Target, the exodeoxyribonuclease 7 small subunit from Bacteroidota (possibly one domain of it): MAKKFSYSEATQEIEQIIDQLEAGDLEIDELSTKVKRASQLIKKCKDHLKTTEDRVNEILDEDQDNG

Starting design, a 90-residue minibinder: SSERVRRNLRTLRRAVRRAKREGKLENARLDALEVRLAVMFPDSEEAIRDAIRAVDRIARAARDDPEARRAARELREVLEEKLREAEAAQ

Modelled complex:
């Protein structure tokens, strides 16, 4: 089953990663991996919000063309 | 110093949650997470600059919350120092 990107799951994972980093329990290799994962997820969430905004603008532009 | 940064990050998070409940932008949550990550683990000059922009957006959204504005200002100062350190290493 293909899994769709979930904004709410992604934001929860970002917070969990940051909590792990702050707790200081991670080995050096895990720390680097978790920082990169959190950064990647932040980018994906921001892109998701931008894509949603672009879709709304396309709909509004389409309505103008009709009117 | 580290304790002050953590307290300021918690204050910022509470302000973002309040803004979200009042129907403000979802981006404020992402901005707070970005700031927290960059303050704790400054990865690159680009990441630090992105975080400075993020903290400025949070401060504008929290103009009715003096505690949040103070926390944002102090976090911005931390990020600026980290940026100067990163630039000097070049």
């Amino acid at each position: 089953m293909a899994k769709k990107f979930s904004y709410s799951e992604a934001t929860q994972e970002i917070e969990q990663i940051i909590d792990q980093l702050e707790a200081g329990d991670l080995e050096i290799d895990e720390l680097s991996t978790k920082v990169k994962r959190a950064s990647q997820l932040i980018k994906k969430c921001k892109d998701h919000l931008k894509t949603t905004e672009d879709r709304v603008n396309e709909i509004l532009d389409e309505d103008q063309d009709n009117g | 110093s580290s304790e002050r940064v953590r307290r300021n990050l918690r204050t910022l998070r509470r302000a973002v949650r309040r803004a979200k409940r009042e129907g403000k932008l979802e981006n404020a949550r992402l901005d707070a997470l970005e700031v927290r990550l960059a303050v704790m683990f400054p990865d690159s000059e680009e990441a630090i600059r992105d975080a400075i922009r993020a903290v400025d957006r949070i401060a504008r959204a929290a103009r009715d919350d003096p505690e949040a504005r103070r926390a944002a200002r102090e976090l911005r100062e931390v990020l600026e120092e980290k940026l100067r350190e990163a630039e000097a290493a070049q």

The site is a helical surface of the target, where nonpolar residues such as Ile14, Ile18, Leu21, Val35 and Ile42 are accompanied by an acidic group (Glu15, Asp19, Glu22) and a basic pair (Lys43, Lys46). The binder meets it mainly with helix 2, whose Leu30, Leu33 and Leu37 supply packing while Arg29, Asp31, Glu34 and Arg36 form salt bridges. Phe41 adds packing from the following loop.

All structures and outcomes here are computed predictions, plausible but untested by experiment. Each candidate is built on and compared with the working design, the best one so far.

## Candidate 1: R6I+L30F+F41I

With R6I+L30F+F41I, predicted affinity falls. In the starting binder, Leu30 rests against target Tyr7, Cys45 and Lys46, Phe41 covers target Leu21, Leu31 and Val35, and Arg6 in helix 1 grazes target Glu22. The mutant cannot be placed reliably on the target. Reshaping two packing residues may spoil the fit, but no single mutation can be blamed.

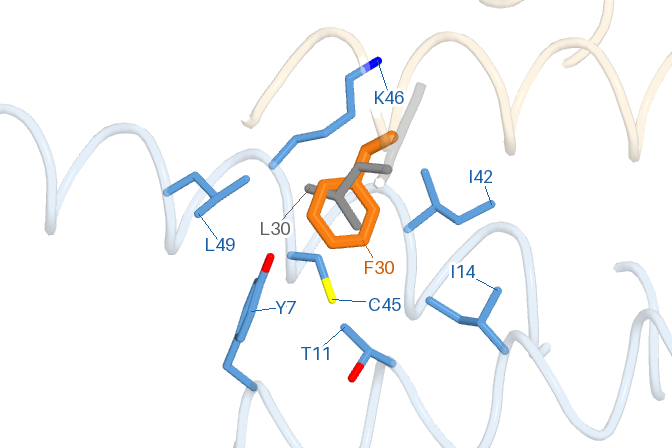
L30F with target Tyr7, Ile42, Cys45 and Lys46, showing the old side chain in gray, the new in orange and target residues in blue. Here and below, any dashes link polar atoms that lie close in one sampled model; some don't hold up in repeat predictions, and the text doesn't count them.

## Candidate 2: A19L

Predicted affinity rises sharply with A19L, which enters the working design. Neither alanine nor leucine at this helix 1 position makes a lasting target contact, so the contacts do not explain the gain. The larger side chain may improve the binder's internal packing.

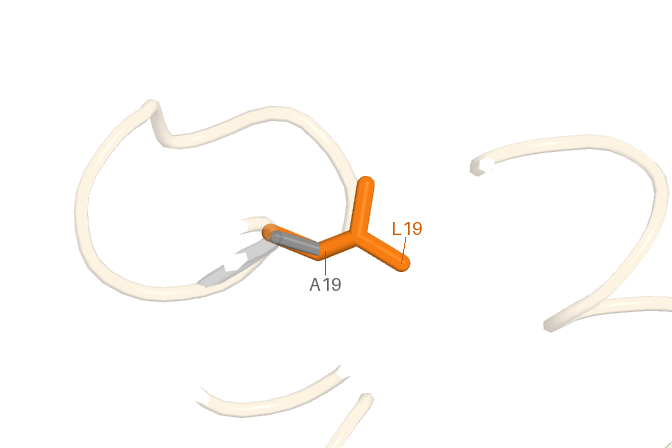
A19L, with no target residue near enough to draw.

## Candidate 3: R36A+F41Y+D50I

R36A+F41Y+D50I is predicted to be damaging. Binder Ala36 still touches target Ile18 but loses arginine's salt bridges to Asp19 and Glu22, and Ile50 in helix 3 gives up a bridge to target Lys46. Binder Tyr41 stays on target Leu21 and Val35. The lost charge pairs are a plausible cause, even though binder Arg13 takes over both acidic partners.

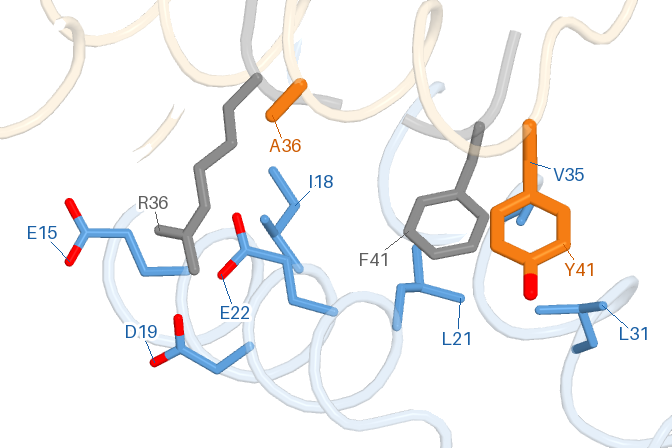
F41Y and R36A with target Ile18, Asp19, Leu21, Glu22 and Val35.

## Candidate 4: F41L

Predicted affinity is much lower with F41L. In the working design, the loop's phenylalanine lies against target Leu21, Glu22 and Val35, whereas leucine yields no dependable model of the complex. Both are hydrophobic, which suggests that the ring's size or flat shape matters.

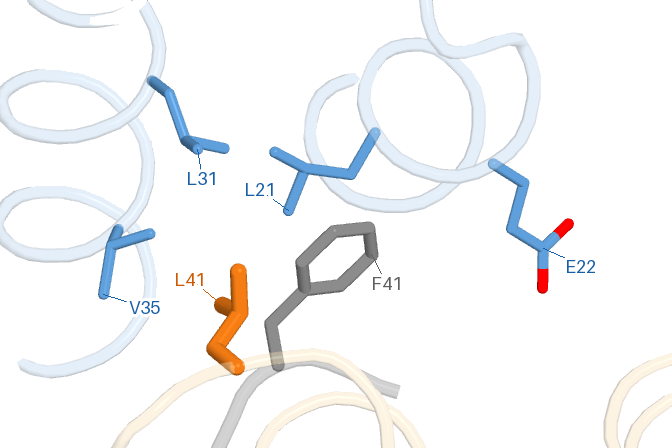
F41L with target Leu21, Glu22, Leu31 and Val35.

## Candidate 5: R36N

R36N is predicted to be tolerated, with little change, and is not carried forward. Asparagine keeps the packing against target Ile18 and trades the salt bridges to Asp19 and Glu22 for a hydrogen bond to Glu22, which binder Met40 now also touches. A positive charge therefore seems dispensable here.

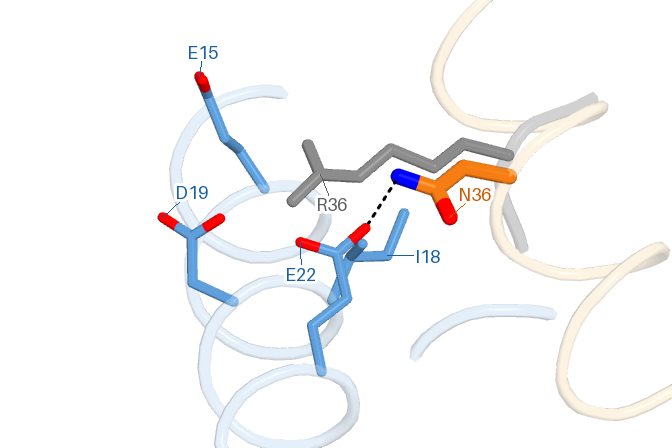
R36N with target Glu15, Ile18, Asp19 and Glu22.

## Candidate 6: R36Y+D43E+E46S

Predicted affinity is lower for R36Y+D43E+E46S. Binder Tyr36 replaces arginine's bridges with packing and a hydrogen bond to target Glu22. Loop residue Glu43 keeps target Val35 and adds Lys36 and Ser39, while Ser46 in binder helix 3 loses the salt bridge to target Lys43. That loss may outweigh the new contacts, but the three effects cannot be separated.

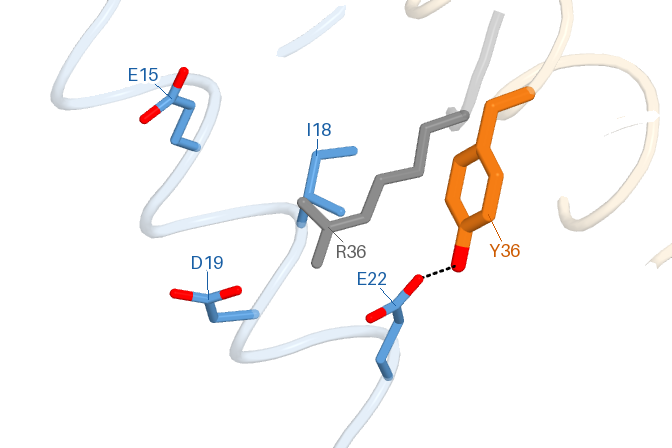
R36Y beside target Glu15, Ile18, Asp19 and Glu22.

## Candidate 7: K24R+R29P+D43A

K24R+R29P+D43A is predicted to be severely damaging. Binder loop position 24 has no stable target contact before or after. Pro29 loses arginine's salt bridge to target Glu15, and Ala43 loses aspartate's contact with target Val35. Proline, lacking a backbone amide hydrogen, may also disturb helix 2. Any of these could contribute.

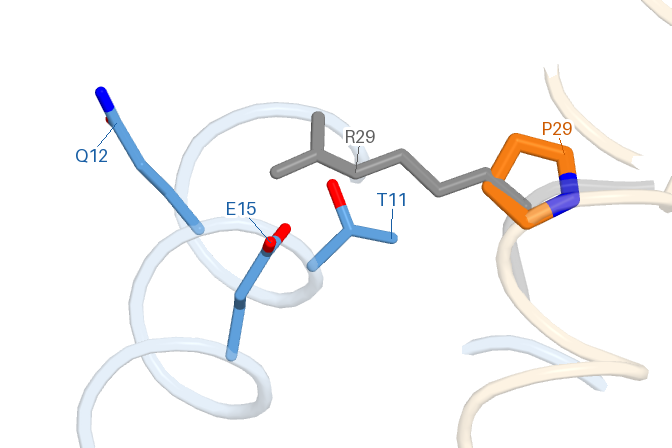
R29P with target Thr11, Gln12 and Glu15.

## Candidate 8: L33Y

With L33Y, predicted affinity falls. The binder's leucine sits among target Thr11, Ile14, Glu15 and Ile18. Tyrosine leaves Thr11, reaches Ile42 and hydrogen-bonds to Glu15, but the bridges from binder Arg36 to target Asp19 and binder Asp50 to target Lys46 disappear. Although others form, the bulky ring probably shifts the interface into a poorer fit.

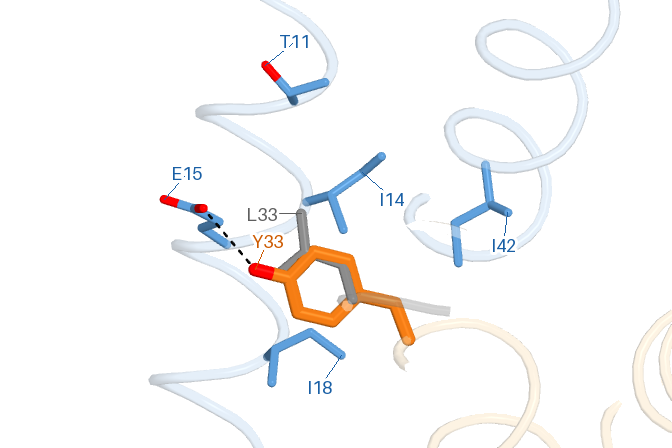
L33Y among target Thr11, Ile14, Glu15, Ile18 and Ile42.

## Candidate 9: D43S

Predicted affinity falls steeply with D43S. The loop's aspartate leans on target Val35, a contact the shorter serine does not keep. Binder Leu30, Leu33 and Leu37 also lose target Ile42, Thr11 and Ile18, respectively, while some new contacts appear. This loop position may therefore help to seat helix 2.

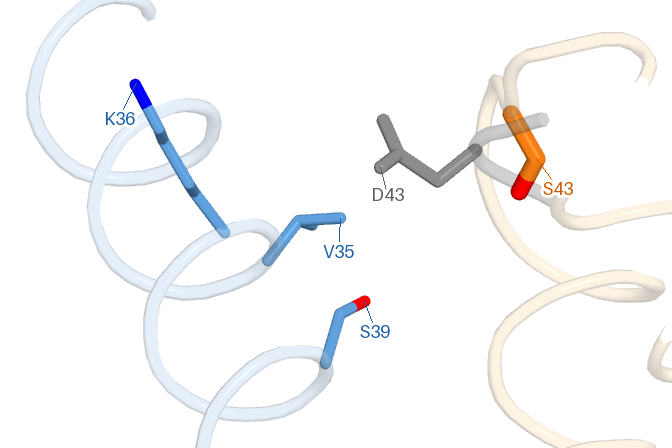
D43S with target Val35, Lys36 and Ser39.

## Candidate 10: E34M

E34M is predicted to be highly damaging. Binder Glu34 both packs against target Ile42 and pairs with Lys46, while methionine only lies against the lysine. Binder Asp50 loses its bridge to that lysine too, and a new one from binder Asp31 apparently cannot compensate. The spot seems to suit a side chain offering both packing and negative charge.

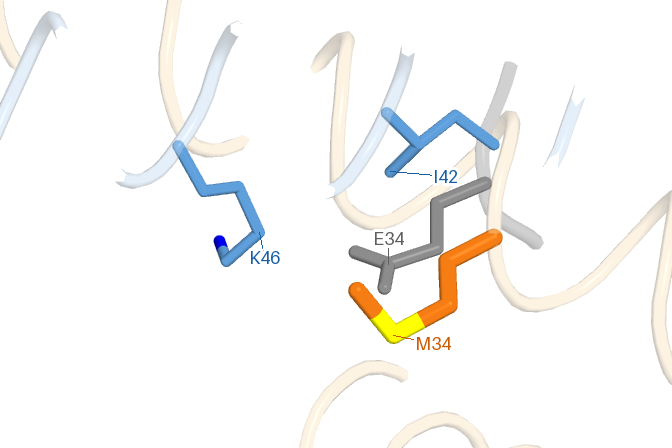
E34M with target Ile42 and Lys46.

## Candidate 11: E34Y

Predicted affinity is far lower with E34Y. No trustworthy bound arrangement emerges, so the new contacts are unknown. Like methionine, tyrosine cannot replace the salt bridge to target Lys46, and its ring may also crowd target Ile42.

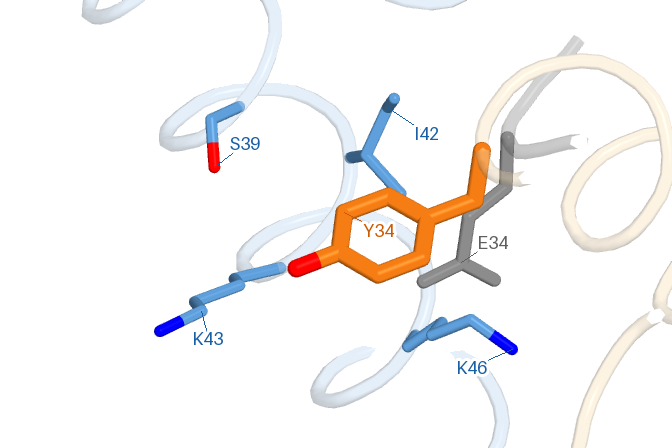
E34Y with target Ser39, Ile42, Lys43 and Lys46.

## Candidate 12: R29T+R36V+F41R

For R29T+R36V+F41R, predicted affinity falls a long way. Binder Thr29 and Val36 retain packing but lose the bridges to target Glu15, Asp19 and Glu22, although binder Arg13 picks up the last two. Binder Arg41 keeps only target Val35. Putting a charge on a largely nonpolar patch is probably costly, but its share is not isolated.

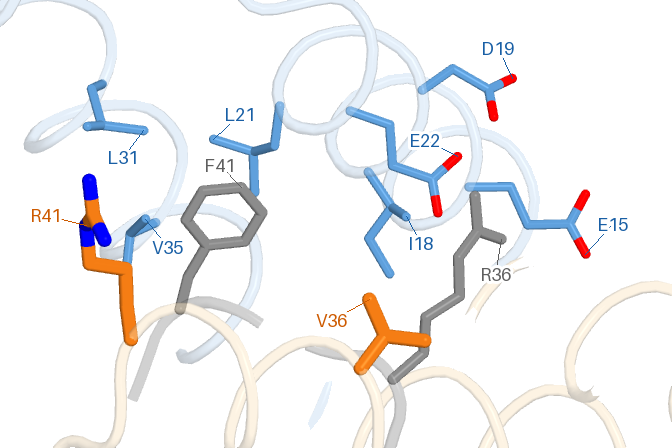
R36V and F41R with target Ile18, Asp19, Leu21, Glu22 and Val35.

## Candidate 13: V55L

V55L is predicted to be advantageous and joins A19L in the working design. This helix 3 position has no persistent contact with the target in either form, so the interface offers no direct explanation. Leucine may fill space within the binder better.

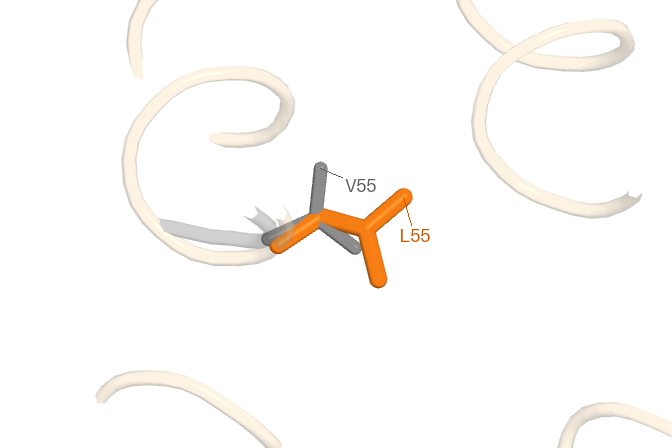
V55L, with no target residue close enough to show.

## Candidate 14: L30H

Predicted affinity is lower with L30H. Binder Leu30 nestles against target Tyr7, Ile42 and Cys45. Histidine gains hydrogen bonds to target Tyr7 and Thr11 but leaves Ile42, and binder Leu37 and Arg36 lose target Ile18 and Asp19, respectively. The new bonds may not repay the lost packing and the cost of removing a polar ring from water.

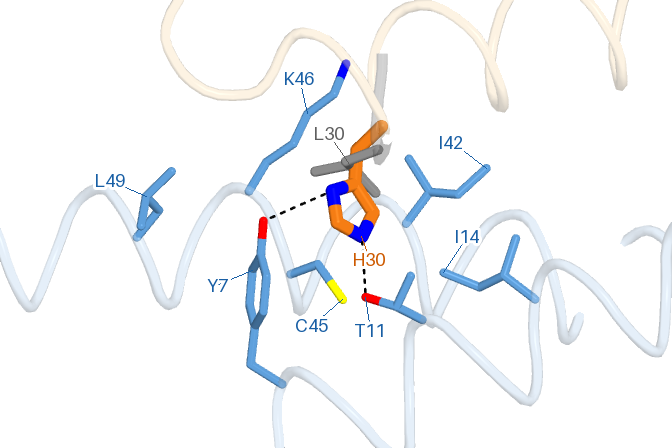
L30H with target Tyr7, Thr11, Ile42, Cys45 and Lys46.

## Candidate 15: D31Y+D43V+A86K

With D31Y+D43V+A86K, predicted affinity rises, and all three mutations enter the working design. Binder positions 31 (helix 2) and 86 (helix 4) hold no stable target contact before or after. Val43 only brushes target Val35 and Ser39, where aspartate packed against Val35. Elsewhere, binder Asn27 gains a hydrogen bond to target Tyr7, and binder Glu34 adds packing against target Lys46. The benefit may be indirect and cannot be assigned to one mutation.

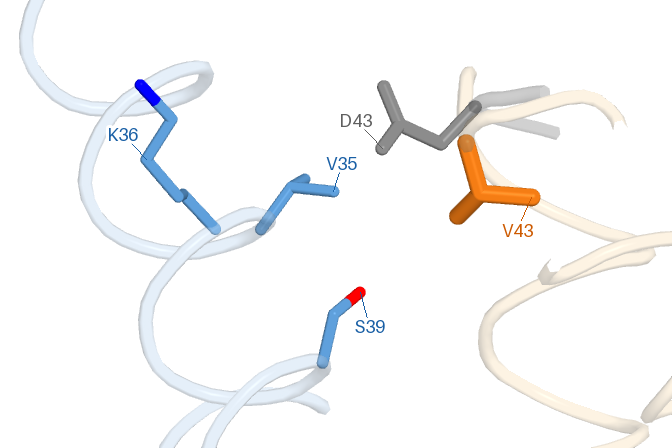
D43V beside target Val35, Lys36 and Ser39.

## Candidate 16: E87R

E87R leaves predicted affinity essentially unchanged and is not kept. Neither side chain at this helix 4 position steadily engages the target, which probably explains why reversing the charge matters so little.

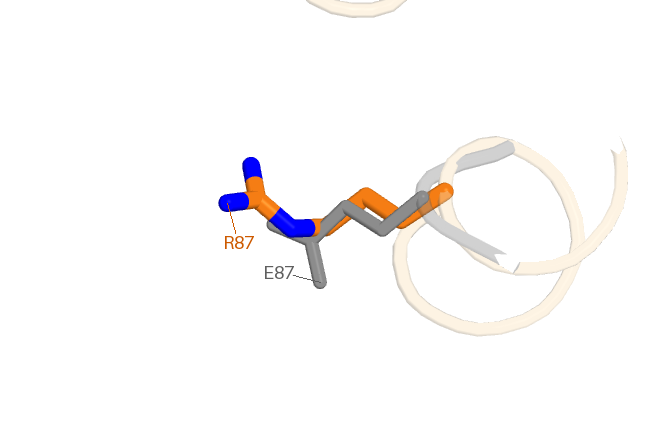
E87R, with no target residue within drawing range.

## The final design

The best design overall is candidate 15, which carries A19L+D31Y+D43V+V55L+A86K and has a much higher predicted affinity than the starting design.

Its sequence: SSERVRRNLRTLRRAVRRLKREGKLENARLYALEVRLAVMFPVSEEAIRDAIRALDRIARAARDDPEARRAARELREVLEEKLREKEAAQ

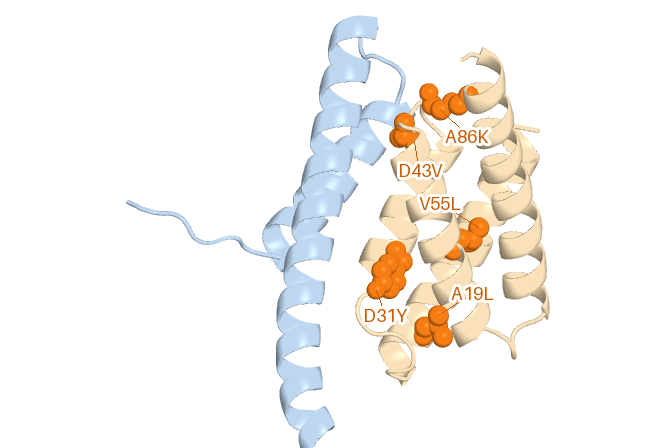
The whole final complex, with the target in pale blue, the binder in pale orange and side chains that differ from the start as orange spheres.

## What this target wants from a binder

The predictions favor a nonpolar stripe on binder helix 2: Leu30 against target Tyr7, Ile42 and Cys45, Leu33 against target Ile14 and Ile18, and Leu37 against target Ile18 and Ala38. Phenylalanine at binder position 41 extends this packing to target Leu21.

Around the stripe, they favor complementary charges, most clearly binder Glu34 opposite target Lys46. Binder Glu46, Asp50 and Arg29 pair with target Lys43, Lys46 and Glu15, respectively, though these were changed only in combinations. Binder position 36 accepts arginine or asparagine facing target Glu22. Position 43 does well with aspartate or, alongside two other mutations, valine.

The predictions argue against rings at binder positions 30 and 33, uncharged replacements for Glu34, leucine at 41 and very small side chains at 43. The gains come from positions with little or no target contact, so the favored approach is to preserve the central interface and refine its surroundings, as with the larger aliphatic side chains at 19 and 55.